Designing a minibinder against a Bacillota phosphoesterase

A phenylalanine on a surface loop is the landmark of this site on a Bacillota phosphoesterase, with a helix to one side and a strand to the other. Our binder has 68 residues, forming two helices joined by a loop. Every structure and binding effect here is predicted by computer, and none is measured at the bench.

The target: MADILVMADSHRHDAHIRRAAELFLEGGFAMAVHLGDLAADARRFRELTGFSPISVAGNCDMLSPAAPPKELTTALFGANFLICHGDRYGVKSSLARLSYRAEELSCGAALFGHTHRAFAGYVGRALLINPGALQDGRYAVLNVEDGRVVPRLLRF

The starting binder: QSKQNRQQLRILEKNYKEVKEAIRYYEKNPDAGQEGSYSGLTRKKILKYLRRNKRALERFIREAKRQA

Folding the sequences together gives this model.
């Protein structure tokens, strides 16, 4: 069983990045995820905590050899995740394409940002989770036990 | 799947290396942590949490290796 801190859309809001770092240090989290906008804020989080978040590039992130990927898949504590910013799947209009992509990749869960709106729910067979914008003080905590994912959508 | 399990292990091992580097940094630099946004977090408290989190990562890495 492990808790994962999920952040997105921090947009250089240093006070909220620092509050997330404090929460992370005190909370006994196994890892953190930063869903882009901006990937540099994941580096700031690492400076404060000693942990590099799993990081993806958002639509506001500049492409470079040092930039994180736009998406990735990984297993975390028995659950398979699609991790992305969401912009390439048109998540401001519909979650259907993201859900379809998660199912295509055999990921029971997908993490996305971009909309600045917190969301957690099944779309098709995939559990889609958006923490909301860290710049607005929103974040998510995922409890993962034996491949079961339980999201909590939170704010400061 | 085996590829995703290896990626999980690489992520955990990278974080383990980085936590060790952060511990060394705070141990060697008395001015570290001076940005007072941490609501009472001092260099001593940050080191305490980093050391706890290093031990937690060791447990998670052992578990991930057993599954690999």

That landmark is the target's Phe51, which the binder surrounds with Asn15, Val19, Asn53 and Leu57. Each mutant is made from the best design so far, the incumbent, and compared with it.

1. Is the V19A, F60L mutant predicted to bind better than the incumbent, worse, or the same? Worse. Val19, on the binder's first helix, rests against the target's Phe51, while Phe60, on the second, covers its Ala2, Ala30 and Phe77. The mutant cannot be placed reliably. Both edits remove hydrophobic surface, and either could be responsible.

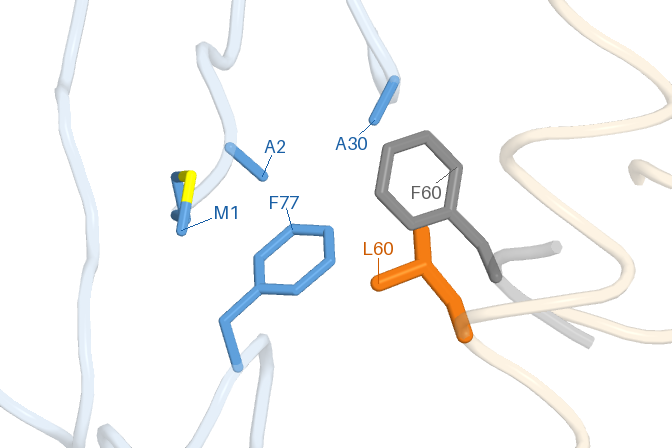
F60L beside the target's Ala2, Ala30 and Phe77, with the old side chain gray, the new one orange and target residues blue. These views use one predicted model apiece and draw its polar contacts as dashes; the description keeps to bonds found in a majority of the models.

2. Does L50A do anything to predicted binding? Yes, it weakens it. Leu50, on the second helix, only grazes the target's Leu25 and Thr49, yet alanine leaves the docking uncertain. Such light contacts explain little; perhaps the leucine supports the binder's own fold.

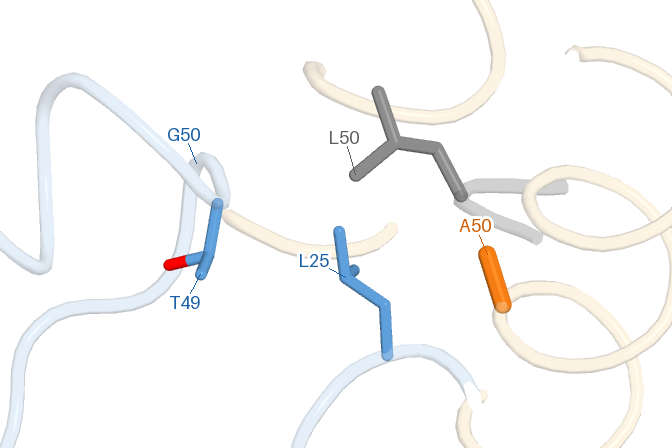
L50A near the target's Leu25, Thr49 and Gly50.

3. How should we characterise the computed outcome of V19F with L57N? Impaired binding. Val19 and Leu57 meet the target's Phe51 from different helices, and no dependable complex emerges once they change. The larger ring may crowd the site, or the polar asparagine may suit it poorly.

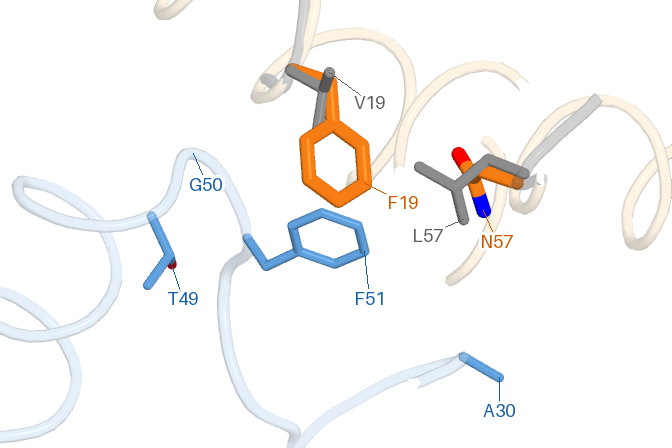
V19F and L57N, laid onto the earlier design's pose, by the target's Ala30, Thr49, Gly50 and Phe51.

4. Gain, loss or no change from L41Y? A predicted loss. Leu41, in the binder's loop, leans on the target's Glu22, and with tyrosine the binder finds no convincing position. The ring or its hydroxyl may fit badly against this target helix.

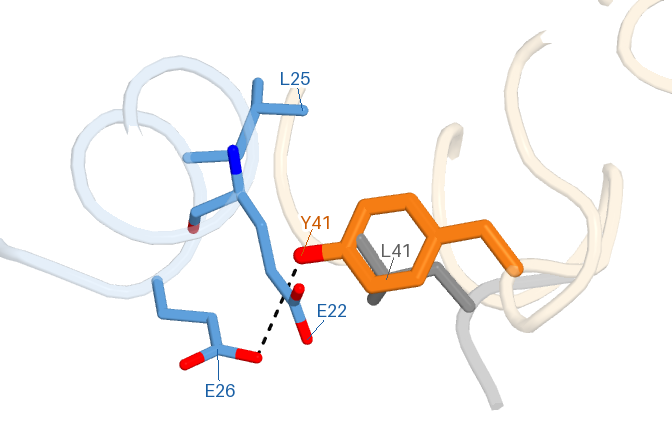
L41Y by the target's Glu22, Leu25 and Glu26.

5. Does modelled binding survive Q4M with L41F intact? Yes, and it improves greatly. On the first helix, Gln4 hydrogen-bonds to the target's Thr73 and touches Thr74 and Ala75. Met4 gives up that bond but lies along all three, reaches Asn80 and Cys107, and forms a backbone-to-backbone hydrogen bond with Ala75. In the loop, Phe41 extends leucine's contact with Glu22 to Leu25 and Glu26. Elsewhere, the binder's Gln1 bonds to Asn80, its Gln8 backbone bonds to Thr74, and its Ile11 meets Met31. Broader nonpolar contact plausibly helps, though neither edit can claim the credit alone. Both are carried forward in the new incumbent.

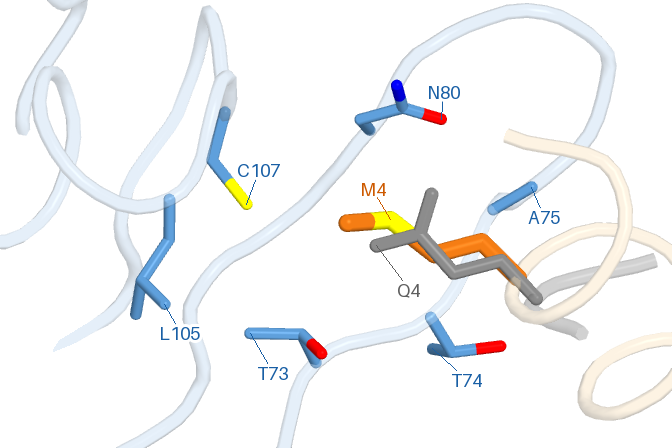
Q4M among the target's Thr73, Thr74, Ala75, Asn80 and Cys107.

6. Would the Q8Y mutant be preferred over the incumbent? No, the incumbent is predicted to bind far better. Gln8, on the first helix, hydrogen-bonds to the backbone of the target's Phe77. Tyrosine keeps the contacts with Thr74, Ala75 and Leu76 but merely touches Phe77. The binder's Leu12 also parts from Met31, and its Phe60 from Ala2, suggesting that the ring both costs a bond and displaces other side chains.

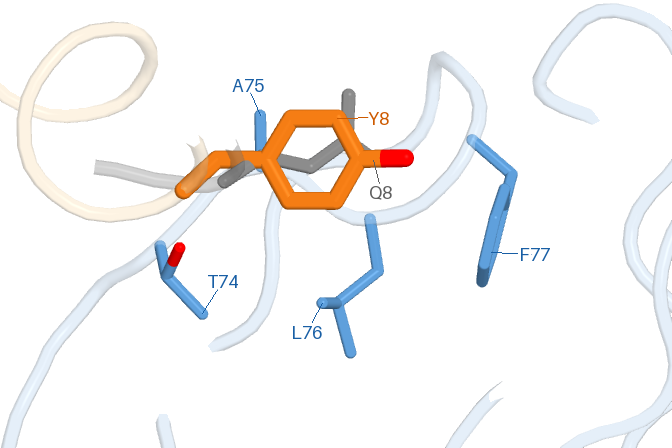
Q8Y against the target's Thr74, Ala75, Leu76 and Phe77.

7. Does S39H leave predicted binding better, worse, or the same? About the same. Ser39, in the loop, skims the target's Arg18 and Glu22, and histidine skims only Glu22. The binder's Tyr38 picks up a contact with Glu22, to no clear benefit. This position seems peripheral, and the incumbent stays.

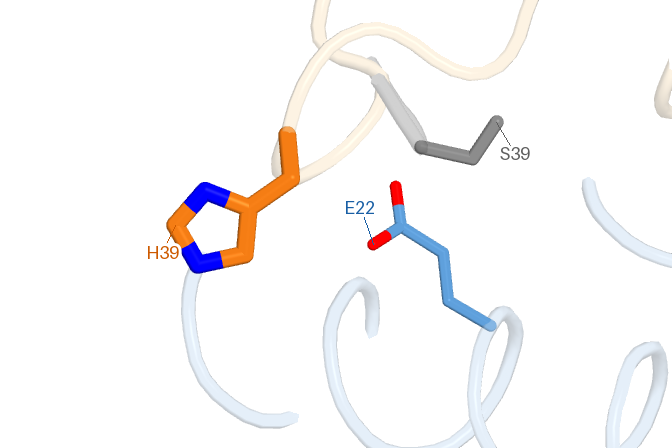
S39H near the target's Glu22, with the old binder laid onto the new pose.

8. Does I11M have any effect on computed binding? Yes, it weakens it sharply. Ile11, on the first helix, touches the target's Met31, Ile54 and Thr74, and methionine lets go of Met31. Although the binder's Gln7 gains a bond to the Thr73 backbone, Met4 loses Cys107 and its bond with Ala75, and Gln8 loses its bond to Thr74. The longer side chain appears to unsettle the helix along the target's strand.

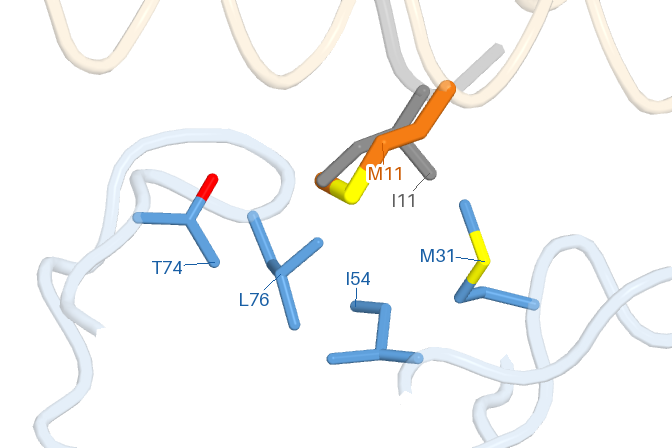
I11M among the target's Met31, Ile54, Thr74 and Leu76.

9. How would you characterise the outcome of I11Q? Improved binding, by prediction. Glutamine keeps isoleucine's contacts with the target's Met31 and Ile54, drops Thr74, and adds a hydrogen bond to the Ser52 backbone. The binder's Phe41 slips off Glu26. The likely advantage is a side chain whose stem fits the nonpolar patch while its amide satisfies exposed backbone. Gln11 joins the incumbent.

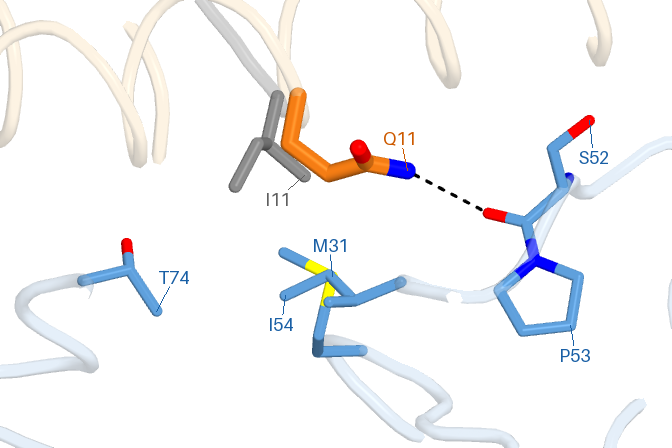
I11Q among the target's Met31, Ser52, Ile54 and Thr74.

10. Do Q8N and L12A bring a gain, a loss or no change? A large predicted loss. On the first helix, Gln8 now bonds to the backbone of the target's Leu76 and Phe77, and Leu12 sits against Met31. With both shortened, the complex is too uncertain to read. Asparagine may fall short of the backbone, or alanine may leave a gap.

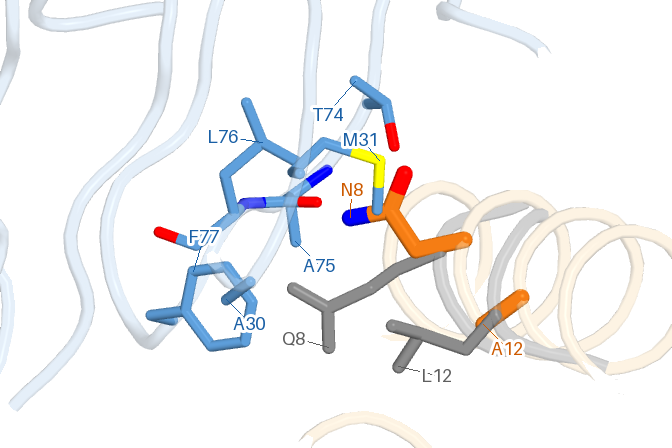
Q8N and L12A, laid onto the earlier design's pose, by the target's Met31 and Thr74 through Phe77.

11. Does predicted binding come through Q8P intact? No, it weakens severely, and no trustworthy pose remains. Proline has no side-chain amide to offer the target's Leu76 and Phe77, and it tends to distort helices. Either could matter where Gln8's own backbone also bonds to Thr74.

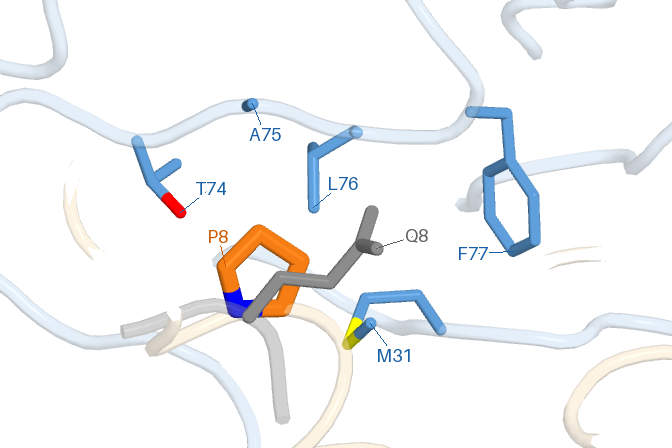
Q8P beside the target's Met31 and Thr74 through Phe77.

12. Would we choose K14S with V19Y over the incumbent? No, the incumbent binds far better in the prediction. On the first helix, Lys14 only brushes the target's Ser52, whereas Val19 touches Phe51 and shares a backbone hydrogen bond with Gly50. The mutant has no reliable placement. Crowding by tyrosine seems the likelier cause, but serine, a poor helix former, could contribute.

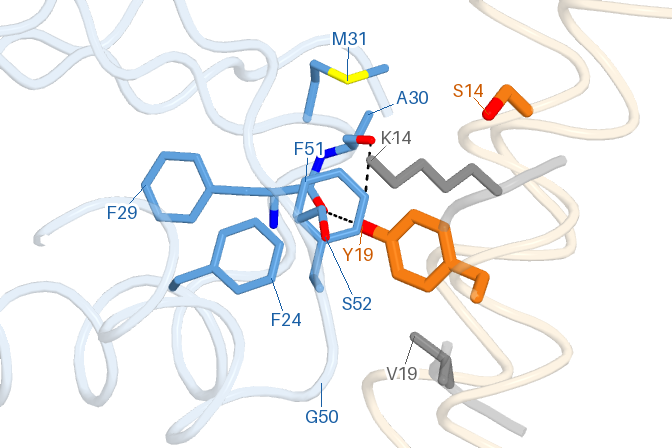
V19Y and K14S near the target's Phe24, Gly50, Phe51 and Ser52.

13. Is Y49V expected to bind better, worse, or the same? Much worse. Tyr49, on the second helix, spreads across the target's Leu25 and Glu26, and valine leaves the binding position unresolved. A short, branched side chain probably cannot span that surface and is less comfortable in a helix.

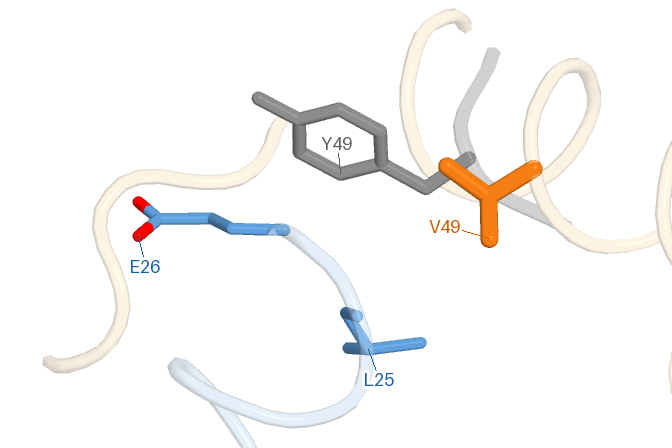
Y49V by the target's Leu25 and Glu26.

14. Does M4D change modelled binding at all? Yes, it weakens it greatly. Met4 stretches from the target's Thr73, Thr74 and Ala75 to Asn80 and Cys107, while the aspartate mutant yields no credible complex. Aspartate is presumably too short to cover the strand, and its charge costly to shield from water.

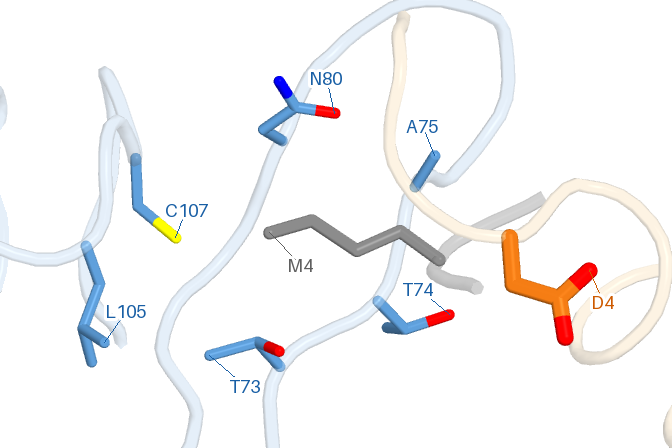
M4D among the target's Thr73, Thr74, Ala75, Asn80 and Cys107.

15. What best describes the predicted outcome of F41N with N53D? Badly impaired binding. Phe41 lies against the target's Glu22 and Leu25, and Asn53, on the second helix, now only grazes Phe24, Leu25 and Gly28. The mutant cannot be docked with confidence. Losing the ring could explain this, as could adding negative charge near an acidic helix.

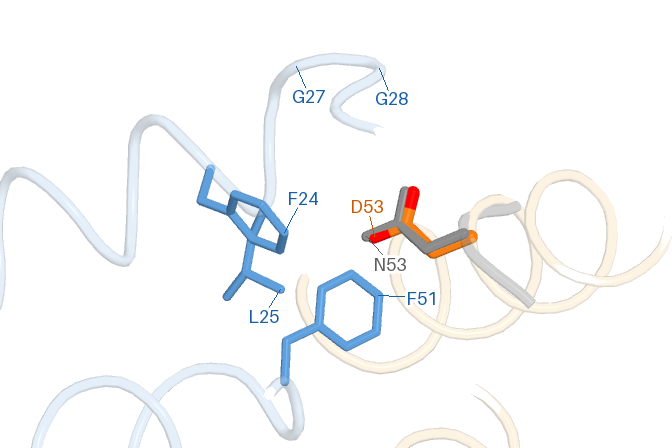
N53D near the target's Phe24, Leu25, Gly28 and Phe51.

16. Is M4R a gain, a loss or no change? Essentially no change in predicted binding. Arginine still lies along the target's Thr74 and Ala75, and it hydrogen-bonds to Thr73 and the Leu105 backbone. It gives up Asn80, Cys107 and the backbone bond with Ala75. Elsewhere, the binder's Gln8 loses its bond to Thr74, while Ser39 and Asn53 gain bonds to Glu22 and Leu25. The exchanges seem to balance, with arginine's long stem standing in for methionine. The incumbent keeps Met4.

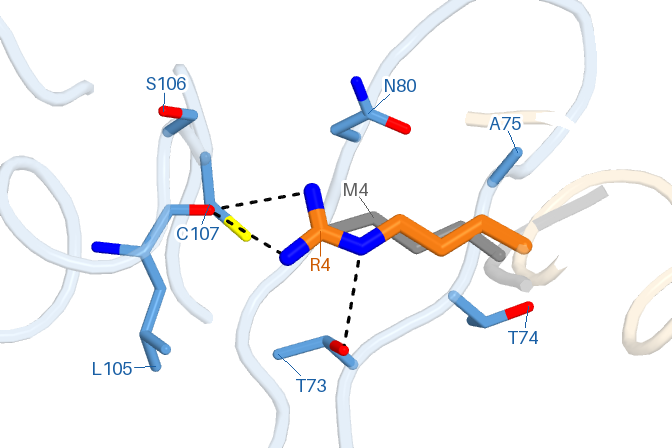
M4R among the target's Thr73, Thr74, Ala75, Leu105 and Cys107.

17. Is computed binding preserved with F60S? No, it falls steeply. Phe60 covers the nonpolar patch of the target's Ala2, Ala30 and Phe77, and serine leaves no dependable pose. A small polar side chain probably leaves that patch bare. This fits the earlier setback with leucine, although that edit was not tested alone.

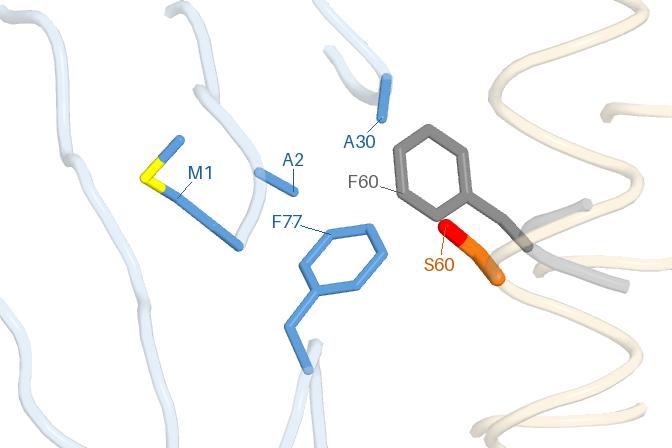
F60S by the target's Ala2, Ala30 and Phe77.

18. Would F41E be favored over the incumbent? No, the incumbent is expected to bind far better. Phe41 rests on the target's Glu22 and Leu25, and with glutamate the binder's position is unclear. The edit removes a nonpolar ring and probably invites repulsion from Glu22 and Glu26. Since tyrosine also fared poorly in the starting design, this spot may simply dislike a polar tip.

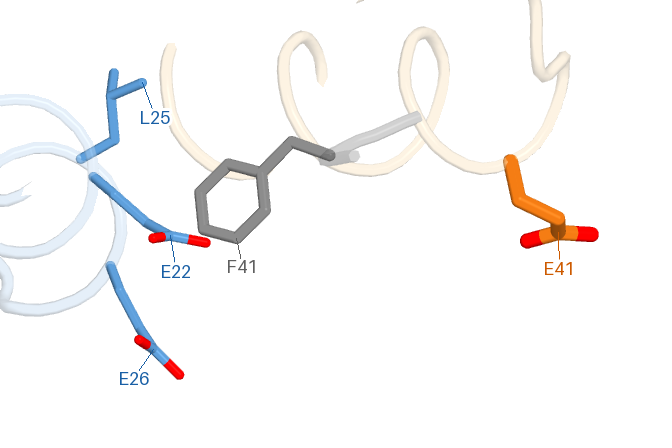
F41E, laid onto the earlier design's pose, by the target's Glu22, Leu25 and Glu26.

The best design overall carries Q4M, I11Q and L41F. It has a confidently modelled interface and is predicted to bind far better than the starting binder.

Its sequence: QSKMNRQQLRQLEKNYKEVKEAIRYYEKNPDAGQEGSYSGFTRKKILKYLRRNKRALERFIREAKRQA

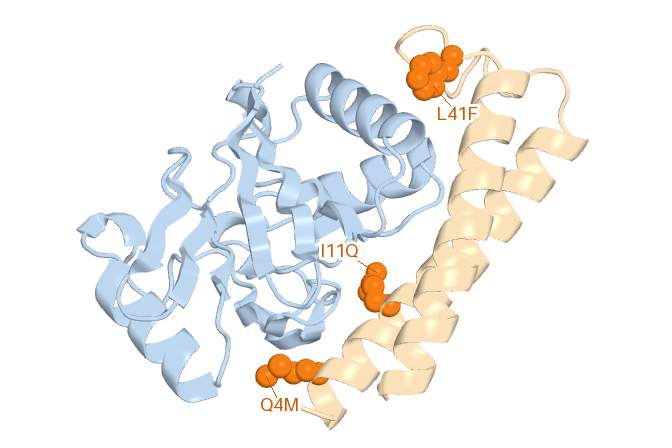
The whole final complex, with the target pale blue, the binder pale orange and the side chains that differ from the start as orange spheres.

So what does this target want? Along its strand and the nearby loops, the predictions favor a long side chain at binder position 4, methionine or arginine, and glutamines at 8 and 11 that reach exposed backbone. They favor phenylalanine at 60 over the nonpolar patch, tyrosine at 49 and a nonpolar residue at 41 against the target's helix, and leucine at 50 despite its light contact.

Val19 and Leu57 around the target's Phe51, and Leu12 on its Met31, look worth keeping, though they were only changed alongside other edits. The binder's Asn15 and Glu18 bond to Ser52, and its Glu18 and Glu21 form salt bridges with Arg46, but these go untested. Position 39 appears tolerant. The predictions argue against acidic residues at 4 and 41, tyrosine at 8 or 41, proline at 8, methionine at 11, and small side chains at 49, 50 and 60.